# Mutating a minibinder against a bacterial DUF4442 protein

The starting design was an 86-residue helical minibinder set against a bacterial DUF4442 domain-containing protein. Every structure and outcome described here is a model's prediction, plausible but untested by experiment.

Target sequence: MNQYLKMFEQMGPEGFSAGVAQLAPYFSTIDPLVTEIRPGYCEAVLKNQKKVHNHLGCIHAIAMCNAAELVGGIATEVSTPDGTRWIPEGMKVEYLVKAKTDLVVKCEAEDIDFTQTGKIEVPVAAYNDEGVKCFTALITMNVKKE

Starting binder sequence: GERSFFRLTEDEARRALRDAFREYGGTDEQADKVFDEFKKHAESDEVEEKFQEVMRKQSHNGLFSDALKKFLFYIFYFLYMVAKDR

Predicted starting complex, target first:
Amino acid sequence: MNQYLKMFEQMGPEGFSAGVAQLAPYFSTIDPLVTEIRPGYCEAVLKNQKKVHNHLGCIHAIAMCNAAELVGGIATEVSTPDGTRWIPEGMKVEYLVKAKTDLVVKCEAEDIDFTQTGKIEVPVAAYNDEGVKCFTALITMNVKKE
Amino acid sequence: GERSFFRLTEDEARRALRDAFREYGGTDEQADKVFDEFKKHAESDEVEEKFQEVMRKQSHNGLFSDALKKFLFYIFYFLYMVAKDR
């Protein structure tokens, strides 16, 4: 079992998310709550709160990018084989609907082959409280053998 | 190449634990004592109970609430586990 899957099972969402936030100061700026991790999947809540708002009171575009990198990064980490590493090299994003509620941010990558080396594209999407997709990202991850 | 944020040395994990203690009113010395005493026991079923006991001894006049001690336990556990397996 991947180490981070084991840690998530032992610590639960709040404990694991607190650890991530302490380790990664920029990820902490969105107060992430990681709610689910499994091979090829990660889910977190991006809370609708003033400190992540733009000047119009919507969740800021960069806050959504922050959450996408976190969720996509965790999904990649728990899906890549032992003896490999990965580096994010870019991200293409689209802003589809103004984000005015908490968002559920999901990386659905169960059909992606993380055993290949080289560049893979990891998809992330964020959904409002009505299930409407507000944001998408495709993260380019470069997977290398150690 | 850039390192993943999920990779730490033991010294980096210790520094991060110091930051957590300072954020909530503790000291580097308290964090170091906790880190040194618990790295031997991090995978024990009793690690949380032992952590709470040490925190009680180092928390003069109830500086750390029960909730804060549990939060700091999670921080220690996360950081140490990230550091030990790479």
């Amino acid at each position: 079992m991947n180490q981070y899957l084991k840690m998530f099972e032992q610590m639960g969402p709040e404990g694991f998310s607190a650890g991530v936030a302490q380790l990664a100061p920029y990820f902490s700026t969105i107060d992430p709550l990681v709610t689910e991790i499994r091979p090829g999947y990660c889910e977190a809540v991006l809370k609708n709160q003033k400190k992540v708002h733009n000047h119009l009171g919507c969740i800021h575009a960069i806050a959504m990018c922050n959450a996408a990198e976190l969720v996509g990064g965790i999904a990649t980490e728990v899906s890549t084989p032992d003896g490999t590493r990965w580096i994010p090299e870019g991200m293409k994003v689209e802003y589809l609907v103004k984000a005015k509620t908490d968002l559920v941010v999901k990386c659905e990558a169960e059909d992606i082959d993380f055993t290949q080396t080289g560049k893979i594209e990891v998809p992330v999407a964020a959904y409002n409280d009505e299930g409407v997709k507000c944001f998408t990202a495709l993260i380019t991850m470069n997977v290398k053998k150690e | 190449g850039e390192r993943s944020f999920f990779r730490l040395t033991e010294d980096e994990a210790r520094r991060a634990l110091r930051d957590a203690f300072r954020e909530y009113g503790g000291t580097d010395e308290q964090a170091d004592k906790v880190f040194d005493e618990f790295k031997k026991h991090a995978e024990s079923d009793e690690v949380e109970e032992k952590f709470q006991e040490v925190m009680r001894k180092q928390s003069h006049n109830g500086l750390f609430s029960d909730a804060l001690k549990k939060f700091l336990f999670y921080i220690f556990y996360f950081l140490y586990m990230v550091a030990k397996d790479r």

The binder's fourth helix lay along the helical stretch at the target's N-terminus, with binder F78 against target M7, M11, F16, G19, V20 and L23. The binder's N-terminal loop brought F5, F6 and L8 onto target Y4, V20, L23 and F27. At the other end of the chain, binder R86 formed a salt bridge with target E77.

## 1. Positions 5, 6 and 19

The first candidate changed F to W at positions 5 and 6, and D to L at position 19. Binder F5 had touched target F27, F6 had met target Y4 and V20, and D19 had grazed target Q22. This variant was predicted to bind less tightly than the starting design, which was kept. The model could not place it reliably. Adjacent tryptophans may have crowded the loop, but no single mutation could be blamed.

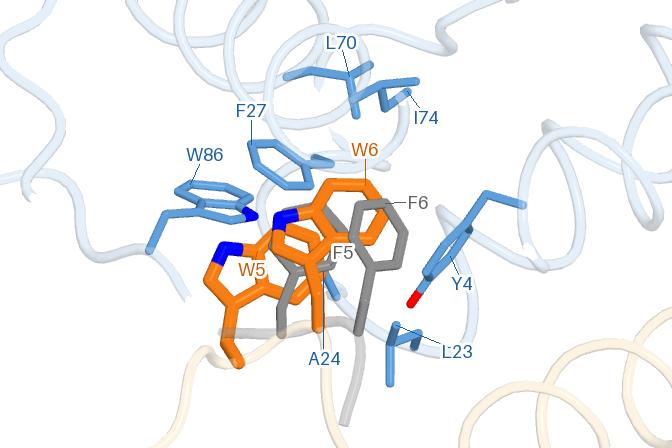
F to W at positions 5 and 6 near target Y4, F27 and W86, with old side chains gray, new ones orange and target residues blue. In every panel, a dashed line is a polar contact in that particular model; a bond that most other predictions lack is treated as absent in the text.

## 2. Position 75

Next came I to F at position 75, where the isoleucine rested on target A18 and Q22. Against the starting design, predicted binding was inferior, and the mutation was dropped. No dependable pose emerged; a rigid ring was probably too bulky between the two helices.

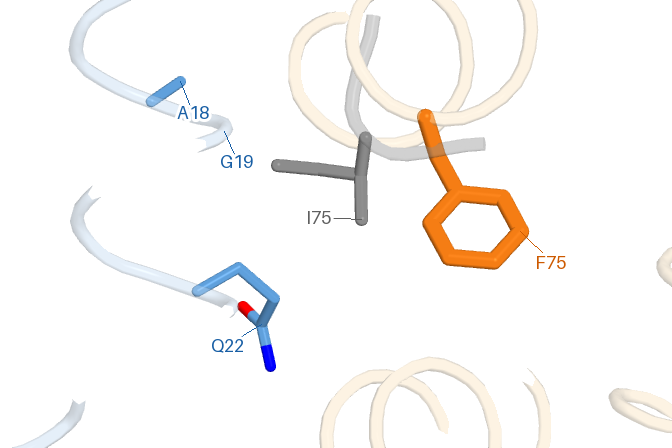
I to F at position 75, laid onto the earlier pose, with target A18, G19 and Q22.

## 3. Position 71

The mutation was F to R at position 71, whose ring lay on target A18. The modelled effect was a tighter hold, making this the best design so far. Binder R71 still touched only A18, so the contacts did not explain the gain. Arginine may suit an interface edge, where its stem can pack while its charge stays in water.

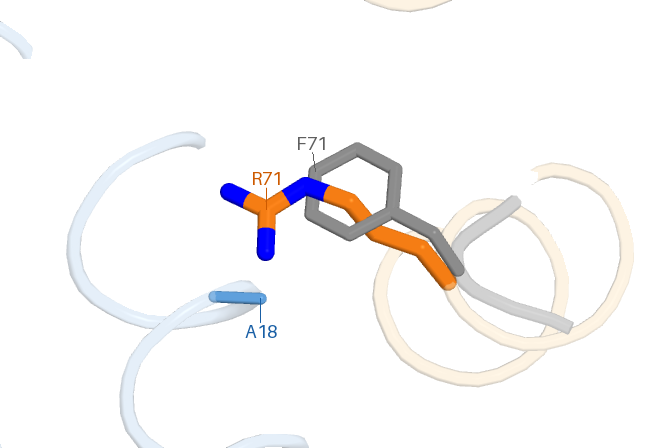
F to R at position 71, beside target A18.

## 4. Positions 5, 7 and 16

This candidate combined F to Y at position 5, R to S at position 7 and A to L at position 16. Binder F5 was by now against target F27, L70, G73 and I74, R7 paired with target E146, and the backbone of A16 hydrogen-bonded to target Q22. Predicted binding improved, and all three were carried forward.

Binder Y5 hydrogen-bonded to target E69, packed against W86, I87 and P88, and paired backbone to backbone with W86. Binder S7 gave up the salt bridge, while L16 added contact with target L23. Anchoring the loop to the target's strand was a plausible cause, though the mutations were not separated.

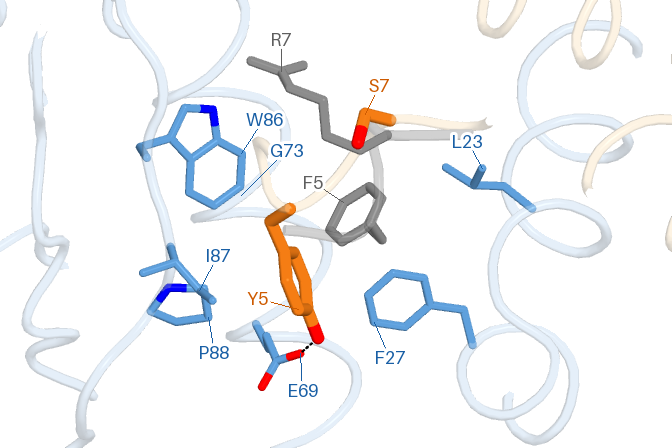
F to Y at position 5 and R to S at position 7, with target F27, E69, W86, I87 and P88.

## 5. Position 4

Here the mutation was S to L at position 4. The serine touched target R85 and hydrogen-bonded to the backbone of W86. The variant was expected to bind far less tightly than the best design so far and was discarded. Its placement was uncertain, but leucine's bulk and lack of a hydroxyl probably suited this close polar contact poorly.

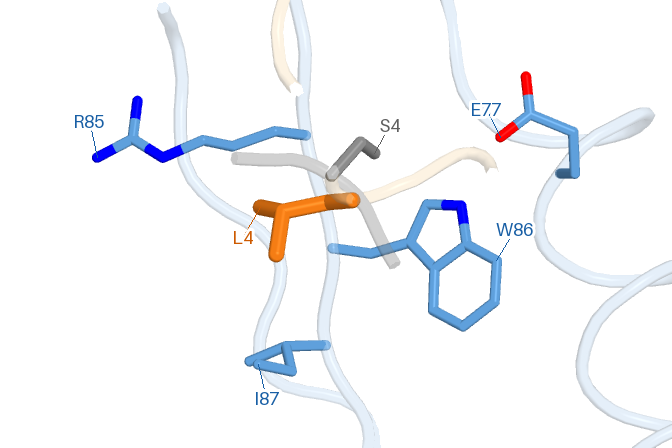
S to L at position 4, laid onto the earlier pose, near target R85 and W86.

## 6. Position 11

D to E at position 11 altered a first-helix residue with no lasting target contact. Predicted binding was indistinguishable from that of the best design so far, which stayed. The glutamate also made no steady contact, and a salt bridge from binder R86 to target E146 vanished at no evident cost.

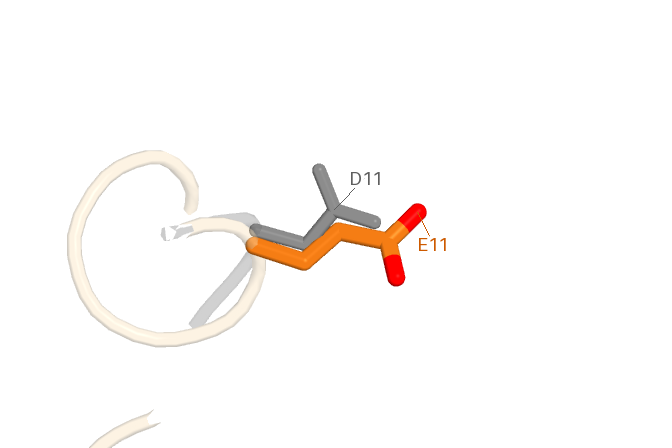
D to E at position 11, with no target residue close enough to draw.

## 7. Position 6

The next mutation was F to L at position 6. The ring sat among target L23, F27, G73, I74, E77 and W86, and the backbone hydrogen-bonded to target Y4. The computed hold was far looser, so phenylalanine stayed.

Leucine kept the hydrogen bond but lost L23, F27, G73 and I74, and binder Y5 lost its backbone pairing with target W86. The full ring seemed necessary to fill this hydrophobic pocket and steady the loop.

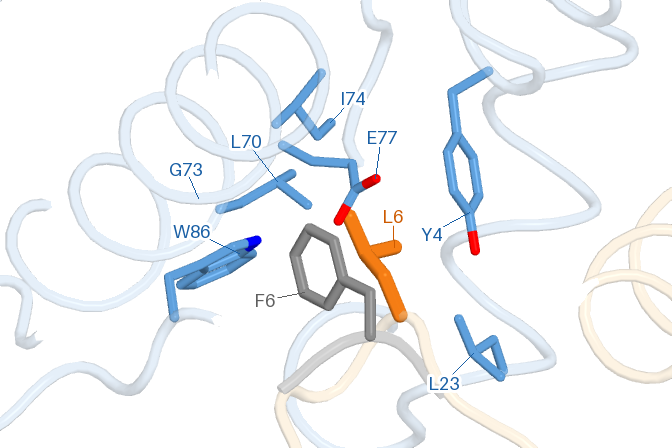
F to L at position 6, among target Y4, L23, G73, I74 and W86.

## 8. Positions 23, 74 and 76

This candidate carried E to Q at position 23, Y to W at position 74 and F to I at position 76. Binder E23 brushed target Q22, Y74 covered target M11 and G15, and F76 had no stable target partner. Modelled binding improved, giving a new best design so far.

Each replacement had the same partners as before. Elsewhere, binder S4 gained a hydrogen bond to target W86, while L79 left target L23. Tryptophan may have better covered the flat surface at target G15, but its share of the gain was unknown.

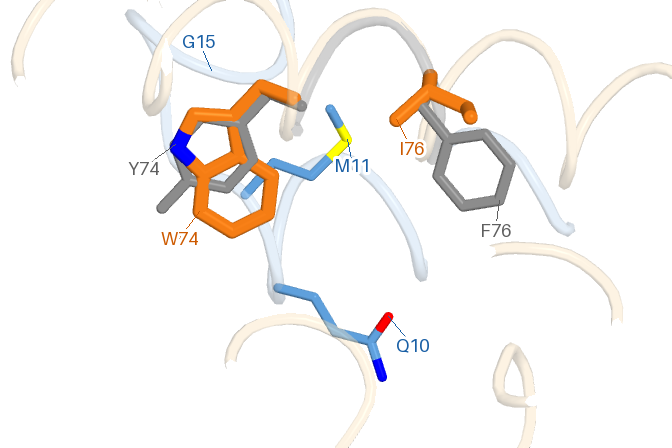
Y to W at position 74 and F to I at position 76, with target Q10, M11 and G15.

## 9. Positions 20, 71 and 78

The mutations were A to H at position 20, R to L at position 71 and F to D at position 78. Binder A20 touched target Q22, R71 touched target A18, and F78 filled the patch around target M7, F16 and L23. The variant was predicted to bind far less tightly and was set aside. It had no trustworthy pose. A carboxylate in that hydrophobic patch was the likeliest cause, although the other mutations could have contributed.

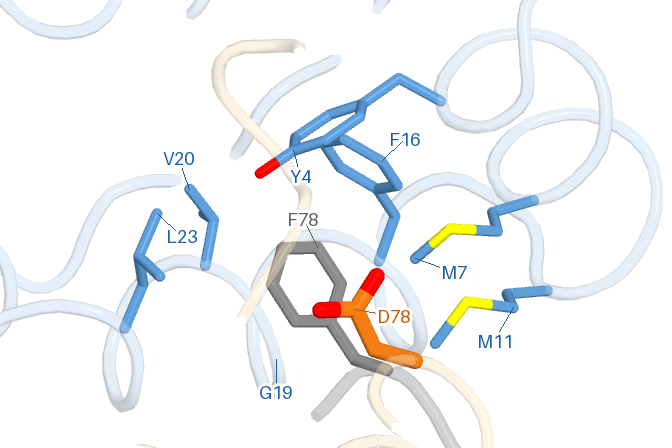
F to D at position 78, laid onto the earlier pose, among target M7, M11, F16, V20 and L23.

## 10. Position 85

D to A at position 85 trimmed a tail residue that lay against target Q3. Compared with the best design so far, predicted binding was about equal, and aspartate was retained. Alanine hardly reached Q3, suggesting that this contact contributed little.

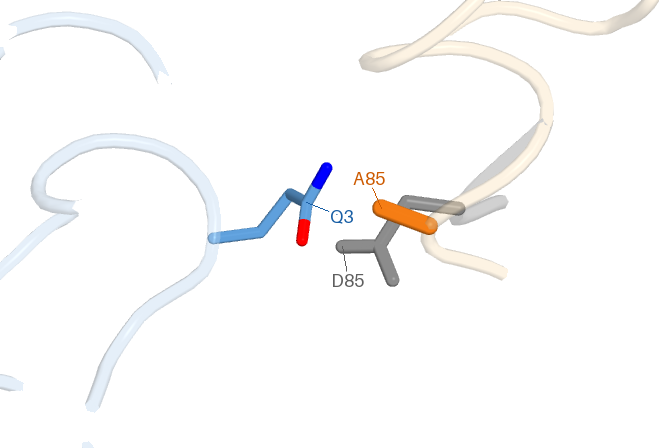
D to A at position 85, beside target Q3.

## 11. Position 52

Q to F at position 52 fell in the third helix, without steady target contact. The modelled hold was neither tighter nor looser, and the mutation was not adopted. The ring found no partner either, and a new contact between binder E2 and target R85 made no clear difference.

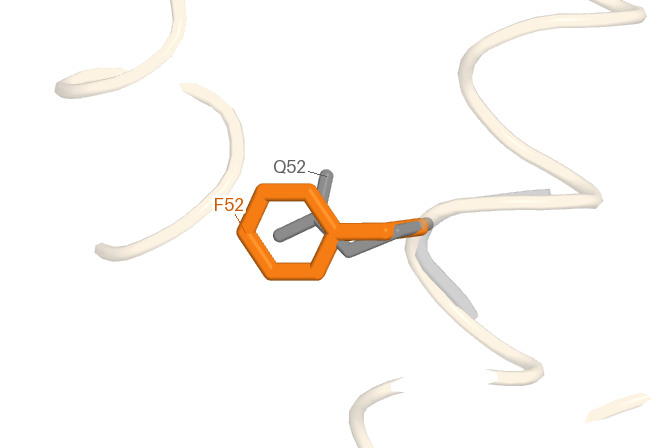
Q to F at position 52, with no target residue within drawing range.

## 12. Positions 5, 20 and 81

This candidate joined Y to I at position 5, A to V at position 20 and M to I at position 81. Binder Y5 linked target E69 with the W86 strand, A20 met target Q22, and M81 met target M7. Predicted binding was severely impaired, and none was kept. The model settled on no convincing arrangement. Losing tyrosine's ring and hydroxyl probably mattered, though the β-branched replacements could also have strained their helices.

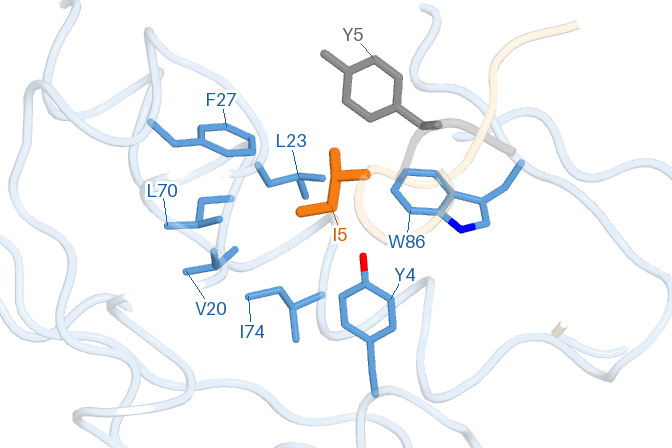
Y to I at position 5, laid onto the earlier pose, near target F27, L70, I74 and W86.

## 13. Positions 4, 6 and 16

Next were S to N at position 4, F to Y at position 6 and L to H at position 16. Binder S4 hydrogen-bonded to target W86, F6 occupied its pocket, and L16 met target Q22 and L23. The variant was expected to bind much less tightly and was rejected.

Binder N4 lost the hydrogen bonds to W86, and Y6 lost target L23, F27 and I74. Binder H16 added a hydrogen bond to the backbone of target Q22. The pocket may have resisted a hydroxyl, but that effect was not isolated.

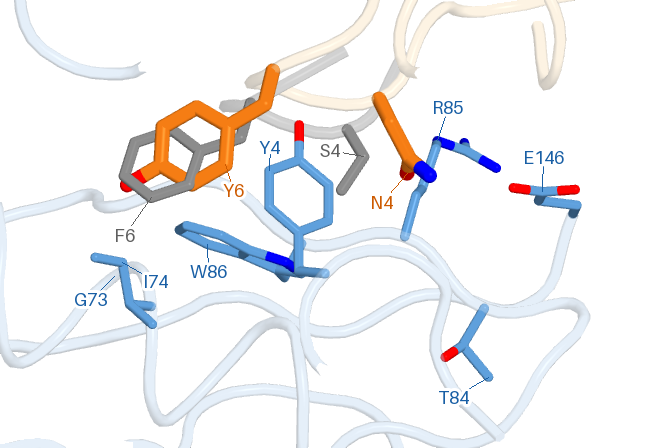
F to Y at position 6 and S to N at position 4, with target Y4, G73, R85 and W86.

## 14. Positions 5, 71 and 74

This candidate restored three starting residues: Y to F at position 5, R to F at position 71 and W to Y at position 74. The outgoing residues touched target E69 and the W86 strand, A18, and M11 and G15, respectively. Against the best design so far, computed binding was far inferior, so the reversions were dropped.

Positions 71 and 74 kept their partners. Binder F5 shifted toward target F27 and G73, losing the E69 hydrogen bond and the backbone pairing with W86. That pointed to the hydroxyl, although phenylalanine at 71 had already fared worse than arginine on its own.

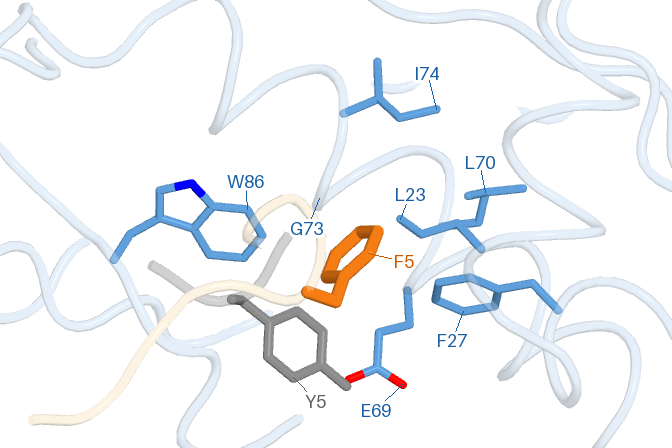
Y to F at position 5, near target F27, E69, G73 and W86.

## 15. Position 78

The mutation was F to L at position 78, whose ring touched target Y4, M7, M11, F16, G19, V20 and L23. The predicted hold was looser, and phenylalanine remained. Leucine no longer reached Y4 or V20, suggesting that this patch needed size as well as hydrophobicity.

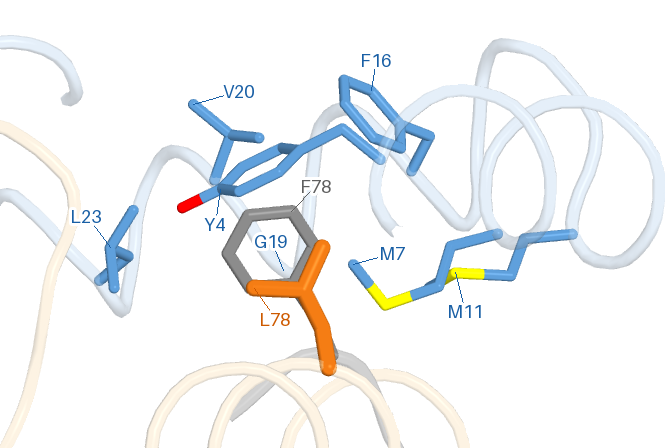
F to L at position 78, among target Y4, M7, F16, V20 and L23.

## 16. Position 82

V to W at position 82 enlarged a residue resting on target Y4 and M7. Modelled binding was sharply impaired, so valine stayed. Tryptophan also reached target L23 and E77 and hydrogen-bonded through its backbone to Y4, but binder F6 lost its own contacts with Y4. The indole apparently competed with the loop for space.

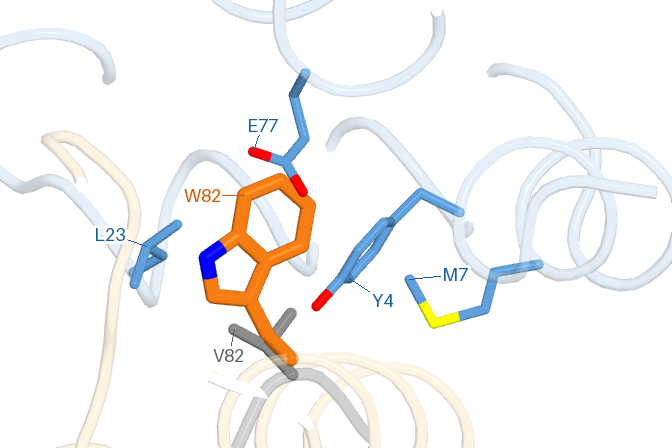
V to W at position 82, with target Y4, M7, L23 and E77.

## 17. Position 84

K to V at position 84 replaced a tail residue with no persistent target contact. The variant was predicted to bind more tightly and became the best design so far.

Valine made no steady contact either. Binder E2 gained a salt bridge to target R85, F6 reached target L70, and F73 reached target M11, while binder S4, F6 and L16 each lost a hydrogen bond. The benefit was presumably indirect, and the contacts did not establish its cause.

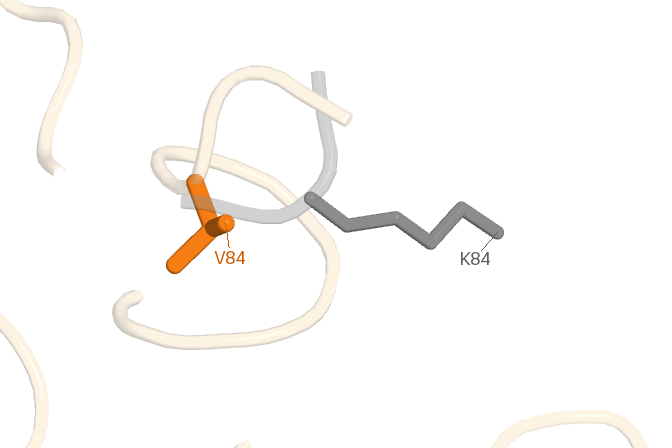
K to V at position 84, with the old binder laid onto the new pose and no target residue near enough to draw.

## 18. Position 8

L to A at position 8 shortened a side chain lying on target L23. Beside the best design so far, predicted binding was inferior, and leucine was kept. Alanine scarcely reached L23, and binder E2 and S4 lost contacts with target R85. Leucine probably both covered L23 and braced the loop.

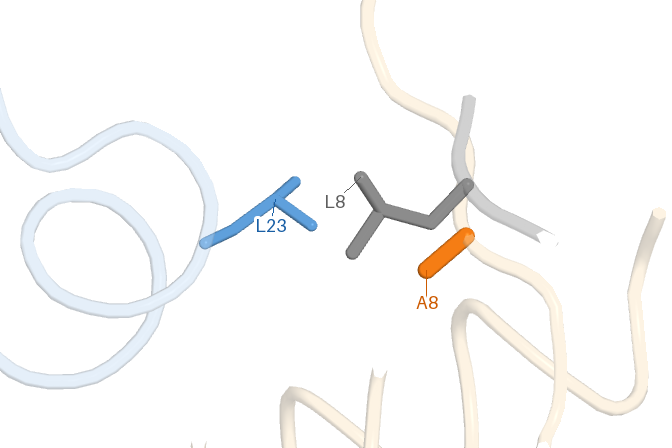
L to A at position 8, beside target L23.

## 19. Position 77

The mutation was Y to R at position 77, where tyrosine lay on target M7 and M11 and hydrogen-bonded to Q10. The computed hold was looser, so it was not taken up. Arginine preserved the hydrogen bond but lost both methionines, suggesting that the ring's packing was what counted.

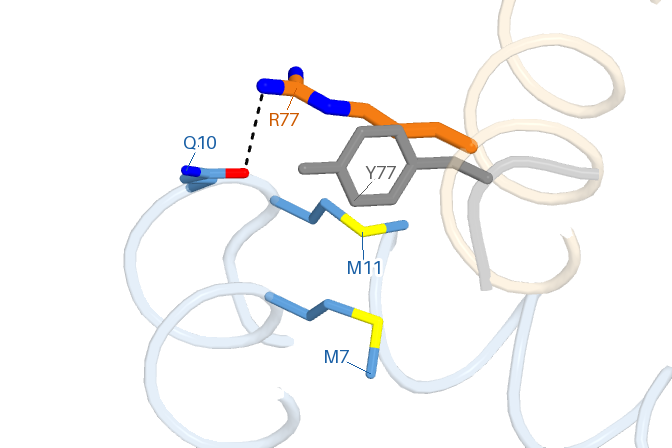
Y to R at position 77, with target M7, Q10 and M11.

## The final design and what the target wants

Candidate 17 was the overall best, with a confidently modelled interface and far better predicted binding than the start. Its accumulated substitutions were Y5, S7, L16, Q23, R71, W74, I76 and V84.

Final binder sequence: GERSYFSLTEDEARRLLRDAFRQYGGTDEQADKVFDEFKKHAESDEVEEKFQEVMRKQSHNGLFSDALKKRLFWIIYFLYMVAVDR

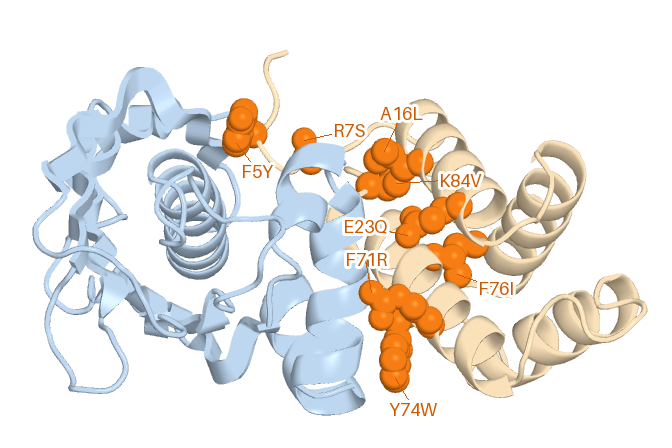
The whole final complex, with the target pale blue, the binder pale orange and side chains that differ from the start as orange spheres.

The predictions favored two gripping surfaces. In the binder's N-terminal loop, they favored a small serine at 4 against the backbone of target W86, and tyrosine at 5 linking target E69 to that strand. Phenylalanine at 6 filled the pocket formed by target L23, F27, L70, G73, I74 and W86, with leucine at 8 covering L23.

On the fourth helix, they favored phenylalanine at 78 in the hydrophobic patch, tyrosine at 77 over the target's methionines, and compact hydrophobic residues at 75 and 82. Arginine beat phenylalanine at 71, while tryptophan at 74 was supported only in combination.

The models argued against shrinking binder positions 6, 8 or 78, enlarging 4, 75 or 82, or giving up the ring at 77. With less certainty, they also disfavored a hydroxyl at 6, a charge at 78 and any departure from tyrosine at 5.